# Reshaping an antibody against an archaeal PTS EIIB domain

The target is a PTS EIIB type-2 domain-containing protein from Archaea.

Target sequence: MAYRILIVTGVGTGGWTSKIAADRVQEELRKRGFEVETKTCMVADLKILLKSWKPDVLISLIGEPTDLQVPEEIPIFNGICLISGVGMEPLLNDIIKILKKKTA

Starting antibody Fv, with heavy and light chains each numbered sequentially: VH: QVQLVQSGAEVKKPGASVKVSCKASGYTFTNYDMHWVRQAPGQGLEWMGYIAIRFGFTKYNEKFRGKATMTSDTSASTAYMELSSLRSDDTAVYYCARIPQDSYYMDYWGQGTTVTVSS VL: DIVMTQSPSTLSASVGDRVTITCKASQDIKNYLAWYQQKPGKAPKLLISDATTLQSGVPSRFSGSGSGTEFTLTISSLQPDDFATYFCQQYYTSSATFGQGTKLEIK

Structure prediction before any mutation:
């Protein structure tokens, strides 16, 4: 019963930085009792990935996430705070609220 | 053509510090992350940490936290790694290595910088 | 941290031989594994990414296989240029780790 979280990056966000963000959100949610798995992808690969792997939550590391073409039922969050690790609590609380609804 | 050119060899005494540079060319420096990897004489490769060039954030291998400091100068397209409080077992070759935007392996490496710490 | 264990540590072989180097991960890393070649006094060179993907300019005699916890680098017909040390590296986690290396020597 692992929740699926997708981290989306673009040009200007290095590959390792996206991996750090993914690991950080996974760690923080697991501390709070949620079983999660994460994947990262570039915006260009998003359509193909979504055909085979449906995330419960999408977290954008790009500065302009409004250009993403994602099914309306997938919540999208700005995840820039995951890069620095500062100010993550509001993001984590919003994600948890969504995840709790999926189990209710 | 992607190139990472590192500063020259250094000979230091115990207790000193050293700052190794890694000058990038052939790509947009701020779009790619940078790793630092060390290789002690006759030993394998050991990941030291990375810097997110665009954002200035770092993550260190715990073994090197407090020993290594990674910085960059984006106007000079140059990454730096400083080692403090040098000991003889810090003698090694130190590499910078770039990570591609769409994966996590190290696609381009600097030529290495030999740091020798001896009394 | 994920421990990467290579075997053998040293391999003696002749030109024309088929050689196999194994890398074992302490946990499932899926296909997030790279192979590097390093010649004395030189930086490592990427040979294979994602366990099986041959990098541009790398001779077709090199191949990678495996997934999960066990991975293999194979050289189908050893050439003089192939005597070097080979490293695997996992990038499944954000704390990269390398195998200890396999030195391929002339018999």
């Amino acid at each position: 019963m692992a929740y699926r979280i997708l981290i989306v990056t673009g040009v200007g966000t290095g590959g390792w930085t996206s991996k750090i963000a993914a690991d950080r959100v996974q760690e923080e949610l697991r501390k709070r009792g949620f079983e999660v798995e994460t994947k990262t992808c570039m915006v260009a690969d998003l359509k193909i990935l979504l055909k085979s792997w449906k995330p419960d939550v999408l977290i954008s590391l790009i500065g302009e996430p409004t250009d993403l073409q994602v099914p309306e039922e997938i919540p999208i969050f700005n995840g820039i705070c995951l890069i620095s690790g500062v100010g993550m609590e509001p993001l984590l609380n919003d994600i948890i609220k969504i995840l709790k609804k999926k189990t209710a | 053509q992607v190139q990472l050119v590192q500063s020259g060899a250094e000979v230091k005494k115990p207790g000193a510090s050293v700052k190794v540079s890694c000058k990038a060319s052939g790509y947009t420096f701020t779009n790619y992350d940078m790793h630092w990897v060390r290789q002690a004489p006759g030993q394998g490769l050991e990941w030291m940490g990375y810097i997110a060039i665009r954002f200035g954030f770092t993550k260190y291998n715990e073994k090197f936290r407090g020993k290594a400091t990674m910085t960059s100068d984006t106007s000079a397209s140059t990454a730096y790694m400083e080692l403090s409080s040098l000991r003889s077992d810090d003698t090694a070759v130190y590499y910078c290595a770039r990570i591609p935007q769409d994966s996590y392996y190290m696609d381009y490496w600097g030529q290495g910088t030999t740091v020798t710490v001896s009394s | 941290d994920i421990v990467m264990t290579q075997s053998p540590s040293t391999l003696s072989a002749s030109v024309g031989d088929r050689v196999t180097i194994t890398c074992k991960a302490s946990q499932d890393i899926k296909n997030y594994l790279a192979w590097y070649q390093q010649k004395p006094g030189k930086a490592p060179k990427l040979l294979i990414s994602d366990a099986t993907t041959l990098q541009s300019g790398v001779p077709s005699r090199f191949s990678g296989s495996g997934s999960g916890t066990e991975f293999t680098l194979t050289i189908s017909s050893l050439q003089p240029d192939d005597f070097a040390t080979y490293f695997c590296q996992q990038y499944y986690t954000s704390s990269a780790t390398f195998g200890q290396g396999t030195k391929l020597e002339i018999k």

All structures and binding effects described here are computed predictions rather than lab measurements.

## The heavy-chain CDR3 and CDR2 loops

Heavy Ser103 grazes target Gly15 and Trp16. Should we worry about putting glycine in its place?

Prediction: No, it should enhance binding. Gly103 grazes the same residues, while heavy Gln101 gains contact with target Met42, perhaps because the loop bends more freely. This variant becomes the template, the best design so far and the base for further mutations.

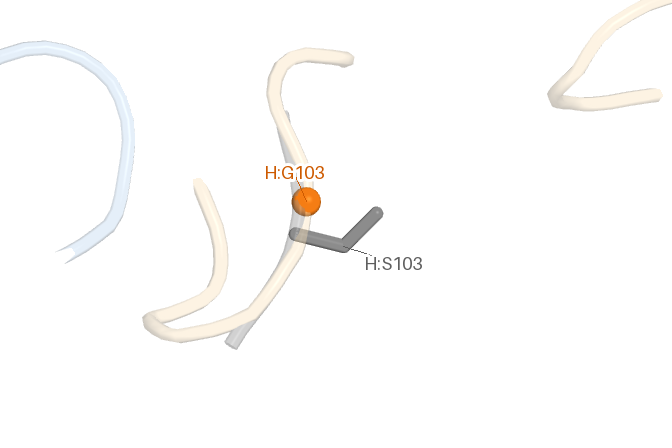
Glycine in place of heavy Ser103; close-ups show old side chains gray, new ones orange and any nearby target residues blue. The close-ups each come from a single predicted structure, whose polar contacts are dashed; some don't hold up in repeat predictions, and the text doesn't count them.

Heavy Ala52 brushes target Thr17, and heavy Phe55 rests on target Ile83. How does a variant bind with leucine in place of Ala52 and tyrosine in place of Phe55?

Prediction: Far more weakly than the template. No reliable binding pose emerges. Both mutations add bulk, but their effects cannot be separated here.

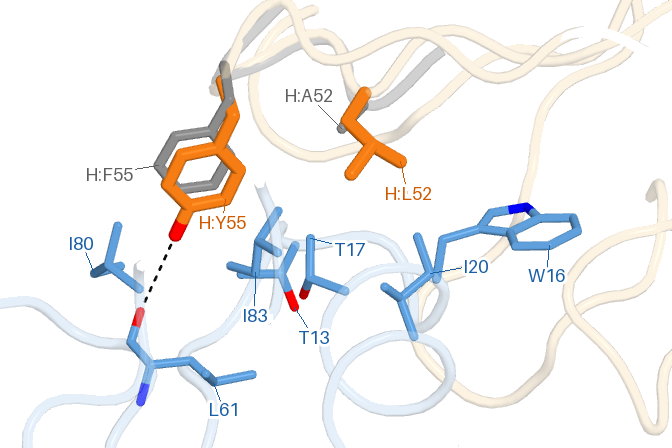
Heavy Leu52 and Tyr55 with target Thr17, Ile20 and Ile83.

Heavy Phe57 lies against target Ile83 and Ser84. What is the effect of valine there, plus tyrosine in place of heavy Ala52, beside target Thr17?

Prediction: Strongly negative. The antibody cannot be placed with confidence, so there are no contacts to explain why.

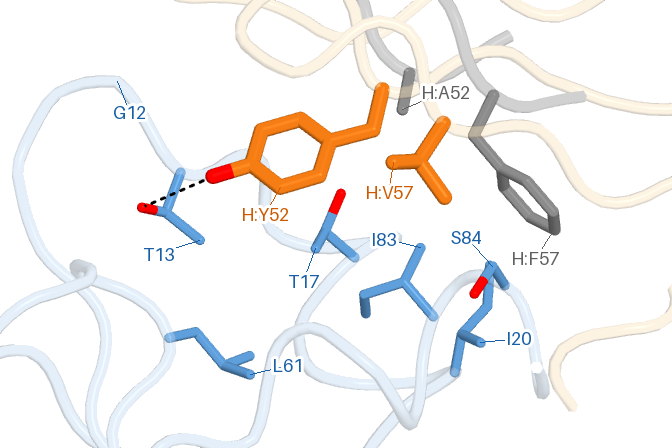
Heavy Tyr52 and Val57 with target Thr17, Ile83 and Ser84.

Does leucine in place of heavy Ala52, next to target Thr17, reduce affinity on its own?

Prediction: Yes, affinity seems to fall sharply. The pose is uncertain, though this template may struggle to accommodate the larger side chain.

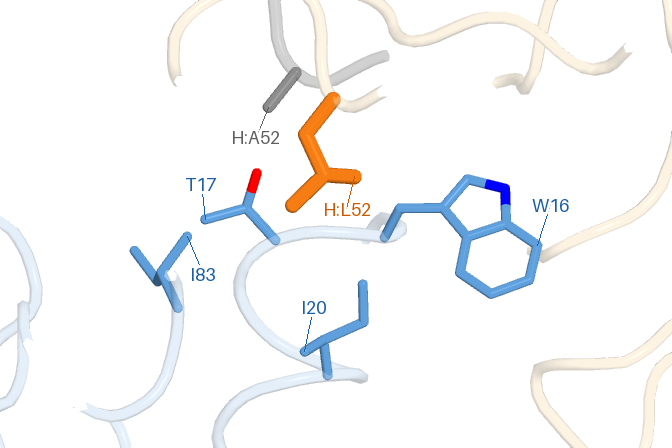
Heavy Leu52 with target Trp16, Thr17 and Ile20.

## Both chains around target Trp16 and Lys19

Light Tyr91 sits against target Trp16, and the backbones of light Tyr91 and Tyr92 hydrogen-bond to target Lys19. Where does a variant rank with phenylalanine in place of Tyr91 and valine in place of Tyr92?

Prediction: Far below the template. No dependable pose results. Backbone bonds can survive a side-chain swap, but these mutations may alter the loop shape that presents them.

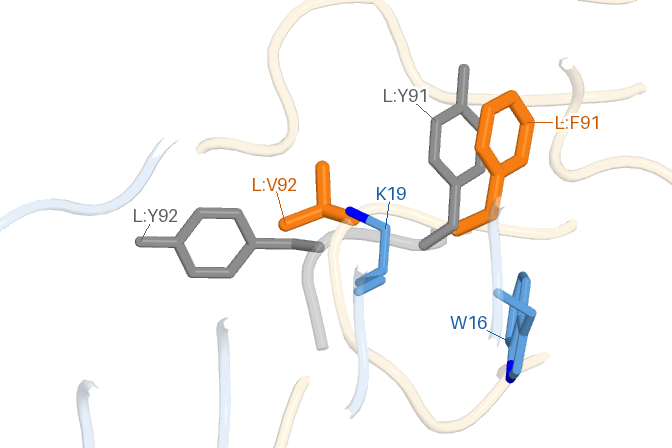
Light Phe91 and Val92 with target Trp16 and Lys19.

Heavy Tyr50 touches target Trp16, Thr17 and Ile20, and hydrogen-bonds to that threonine. Should we worry about methionine there, plus phenylalanine in place of light Tyr91, against target Trp16?

Prediction: Yes, binding is expected to worsen. Light Phe91 keeps the tyrosine's contacts. Heavy Met50 holds target Trp16 and Ile20 but loses Thr17, and heavy Asp33 stops packing against the tryptophan. The lost hydrogen bond may contribute, though neither mutation is tested alone.

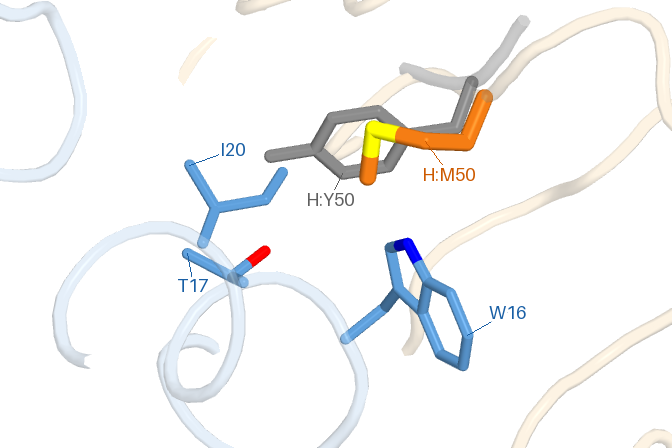
Heavy Met50 with target Trp16, Thr17 and Ile20.

Heavy Phe57 covers target Ile83 and Ser84, while light Ser95 skims target Trp16. How does a variant bind with tryptophan in place of Phe57 and glycine in place of Ser95?

Prediction: Much more weakly than the template. Without a trustworthy pose, crowding by tryptophan or a loosened light-chain loop are only guesses.

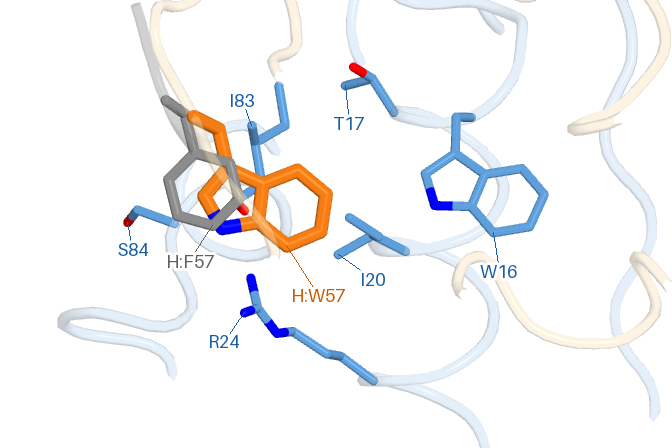
Heavy Trp57, overlaid on the template's pose, with target Ile20, Ile83 and Ser84.

Light Tyr32 has no steady target contact, and heavy Ala52 just reaches target Thr17. What is the effect of glutamate in place of Tyr32 with leucine in place of Ala52?

Prediction: Strongly positive, and both mutations join the template. Heavy Leu52 nestles against target Trp16 and Thr17, and light Glu32 just reaches target Lys19. Heavy Tyr50 lets go of target Thr17, and heavy Lys59 of target Ile20. Since the leucine alone fares badly, the glutamate makes the difference in this pairing. Its attraction to the positive lysine may steady a pose in which leucine fits.

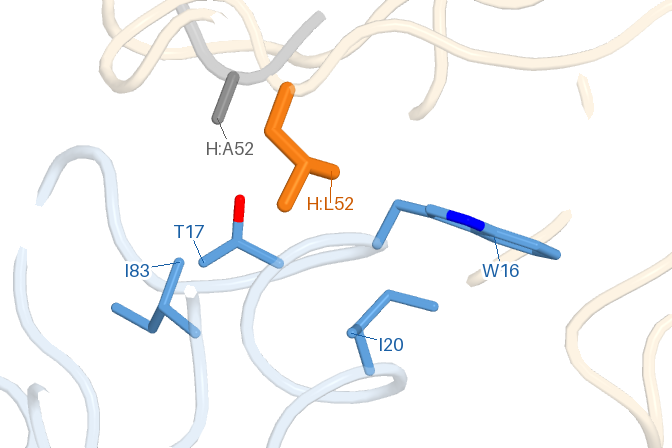
Heavy Leu52 with target Trp16, Thr17, Ile20 and Ile83.

## Along the target's glycine-rich loop

Heavy Asp33 touches target Trp16 and hydrogen-bonds to the backbone and side chain of target Thr17. Heavy Gln101 shares a backbone hydrogen bond with target Gly15. Does isoleucine in place of Asp33, with leucine in place of Gln101, reduce affinity?

Prediction: Yes, affinity seems to drop steeply. The pose shifts: heavy Ile33 meets target Trp16 and Ile20, heavy Leu101 bonds to the tryptophan's backbone, and heavy Leu52 loses its packing. Isoleucine's side chain cannot hydrogen-bond to target Thr17, which probably contributes.

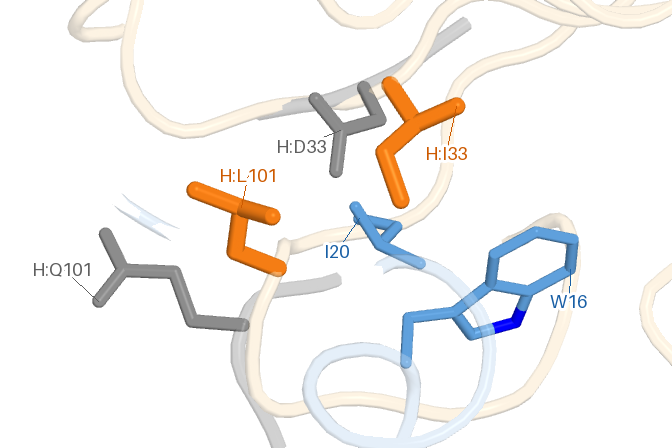
Heavy Ile33 and Leu101 with target Trp16 and Ile20, the template overlaid.

Heavy Asn31 contacts target Val11, and light Tyr92 bonds through its backbone to target Lys19. Where does serine in place of Asn31, with isoleucine in place of Tyr92, rank?

Prediction: Below the template. Heavy Ser31 touches target Gly12 and hydrogen-bonds to the target backbone at Val11 and Gly14. Light Ile92 keeps its bond, and heavy Arg54 gains one to target Thr13. These added contacts do not explain the decline.

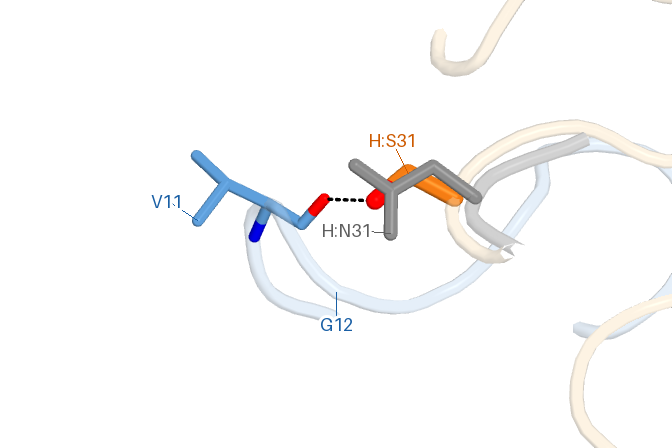
Heavy Ser31 with target Val11 and Gly12.

Heavy Pro100 makes only glancing contact with target Gly15 and Trp16. Is leucine in its place cause for worry?

Prediction: Yes, binding should worsen greatly. No convincing pose appears. Proline's rigid ring may hold this loop in shape for its neighbors.

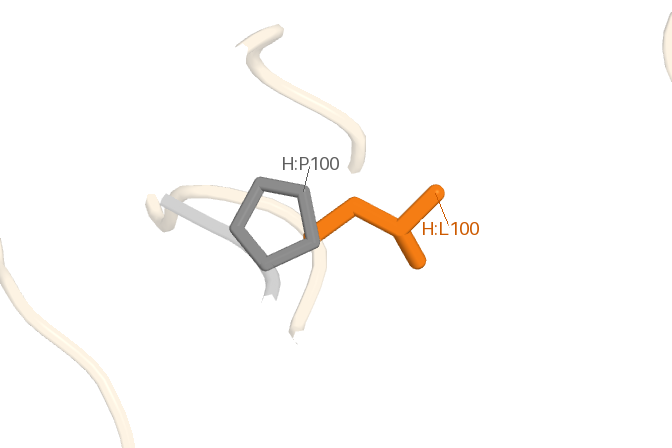
Leucine in place of heavy Pro100.

Heavy Gln101 and light Tyr92 bond through their backbones to target Gly15 and Lys19, respectively. How does a variant bind with threonine in place of Gln101 and aspartate in place of Tyr92?

Prediction: About as well as the template, which stays unchanged. Both bonds persist, presumably because neither directly uses the replaced side chains.

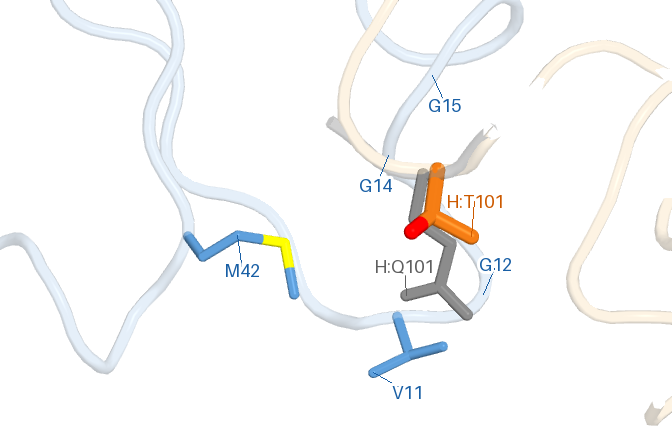
Heavy Thr101 with target Val11, Gly15 and Met42.

Heavy Phe57 leans on target Ile83 and Ser84, and heavy Gln101 bonds to target Gly15. What is the effect of valine in place of Phe57 with aspartate in place of Gln101?

Prediction: Positive, and both are carried forward. Heavy Val57 retains only target Ser84, heavy Asp101 keeps the backbone bond, and heavy Asn31 loses target Val11. The contacts offer no clear reason for the gain, and neither mutation can take sole credit.

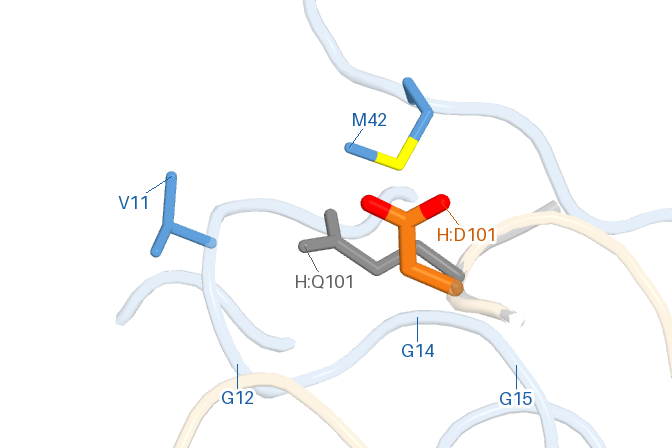
Heavy Asp101 with target Val11, Gly15 and Met42.

Heavy Arg54 lies against target Gly12, while heavy Gly103 grazes target Gly15 and Trp16. Does glycine in place of Arg54, with arginine in place of Gly103, reduce affinity?

Prediction: Yes, affinity seems to decrease greatly. The pose is unresolved. Removing one arginine may cost a contact, and adding the other may strain its loop.

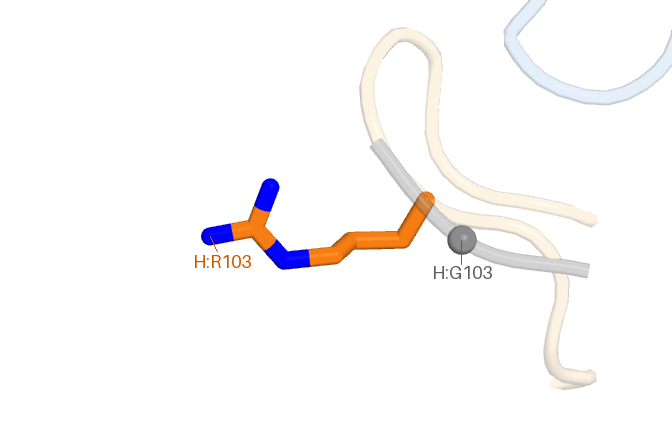
Arginine in place of heavy Gly103.

## Facing the target helix

Heavy Leu52 now fits against target Trp16, Thr17 and Ile20. Where does tyrosine in its place rank?

Prediction: Far below the template. In a shifted pose, heavy Tyr52 touches target Thr13, Thr17, Ile80 and Ile83 and hydrogen-bonds to target Leu61's backbone. Heavy Asp33 loses target Trp16 and its bond to target Thr17's backbone. The ring is probably too large for the space leucine fills.

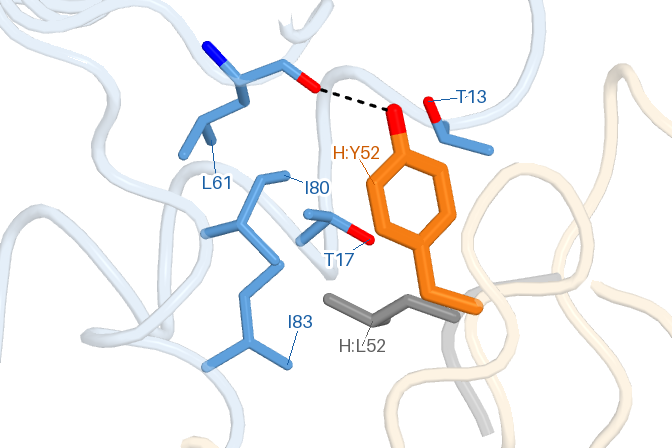
Heavy Tyr52 with target Thr17, Leu61 and Ile83, the template overlaid.

Heavy Asp33 holds target Trp16 and Thr17, and light Tyr92's backbone bonds to target Lys19. Should we worry about asparagine in place of Asp33 with glutamate in place of Tyr92?

Prediction: Yes, binding should be much weaker. Light Glu92 keeps its bond. Heavy Asn33 still touches target Trp16 but loses the hydrogen bonds to Thr17, and heavy Leu52 parts from both. Though similar in shape, neutral asparagine is likely a poorer hydrogen-bond acceptor here than aspartate, but the glutamate may share the blame.

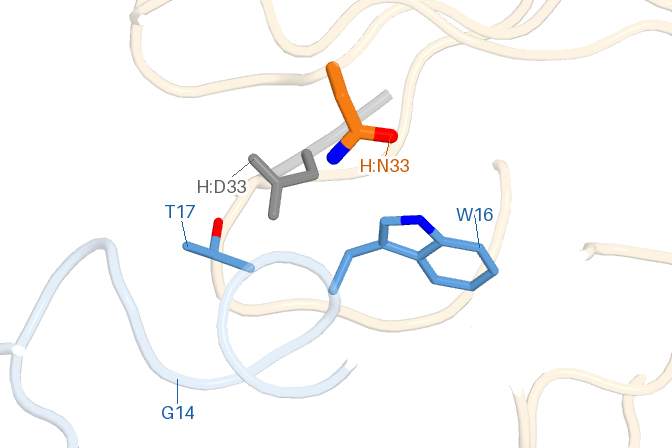
Heavy Asn33 with target Gly14, Trp16 and Thr17.

Light Tyr91 flanks target Trp16 and, like light Tyr92, bonds through its backbone to target Lys19. How does a variant bind with leucine in place of Tyr91 and valine in place of Tyr92?

Prediction: Far more weakly than the template. No credible pose is found. Both variants with light Val92 fare badly, suggesting it may distort the loop, though each also changes light Tyr91.

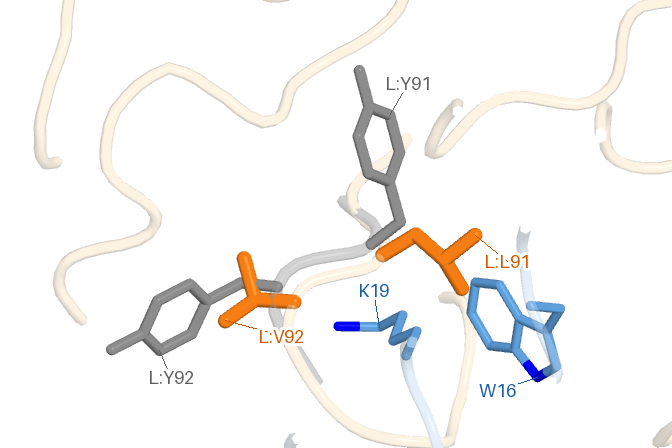
Light Leu91 and Val92, overlaid on the template's pose, with target Trp16 and Lys19.

## The whole interface

The best design carries heavy Leu52, Val57, Asp101 and Gly103, plus light Glu32. It is predicted to bind far better than the start, with a confidently modelled interface.

Its sequence: VH: QVQLVQSGAEVKKPGASVKVSCKASGYTFTNYDMHWVRQAPGQGLEWMGYILIRFGVTKYNEKFRGKATMTSDTSASTAYMELSSLRSDDTAVYYCARIPDDGYYMDYWGQGTTVTVSS VL: DIVMTQSPSTLSASVGDRVTITCKASQDIKNELAWYQQKPGKAPKLLISDATTLQSGVPSRFSGSGSGTEFTLTISSLQPDDFATYFCQQYYTSSATFGQGTKLEIK

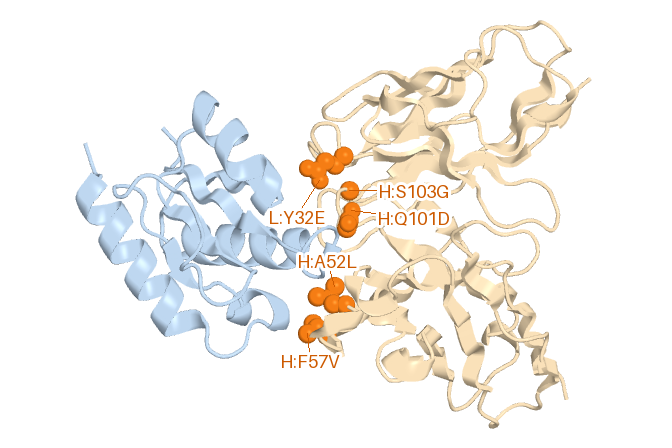
The final complex, with the target pale blue, the antibody pale orange and mutated side chains as orange spheres.

The predictions favor enclosing target Trp16 in rings and hydrophobic side chains: heavy His35, Tyr50, Leu52, Ile99 and Tyr104, and light Tyr91. They also favor aspartate at heavy 33 to hydrogen-bond with target Thr17, and glutamate at light 32, which forms a salt bridge with target Lys19 in the final model. Leucine at heavy 52 is favored only alongside that glutamate.

At the edge, hydrophobic heavy Phe55 and Val57 meet target Ile83 and Ser84. The heavy CDR3 loop does best with Pro100 and Gly103, while its position 101, which bonds through the backbone, accepts several polar residues. The predictions argue against tyrosine at heavy 52, replacing heavy Asp33 or Pro100, and changing light Tyr91 and Tyr92 together.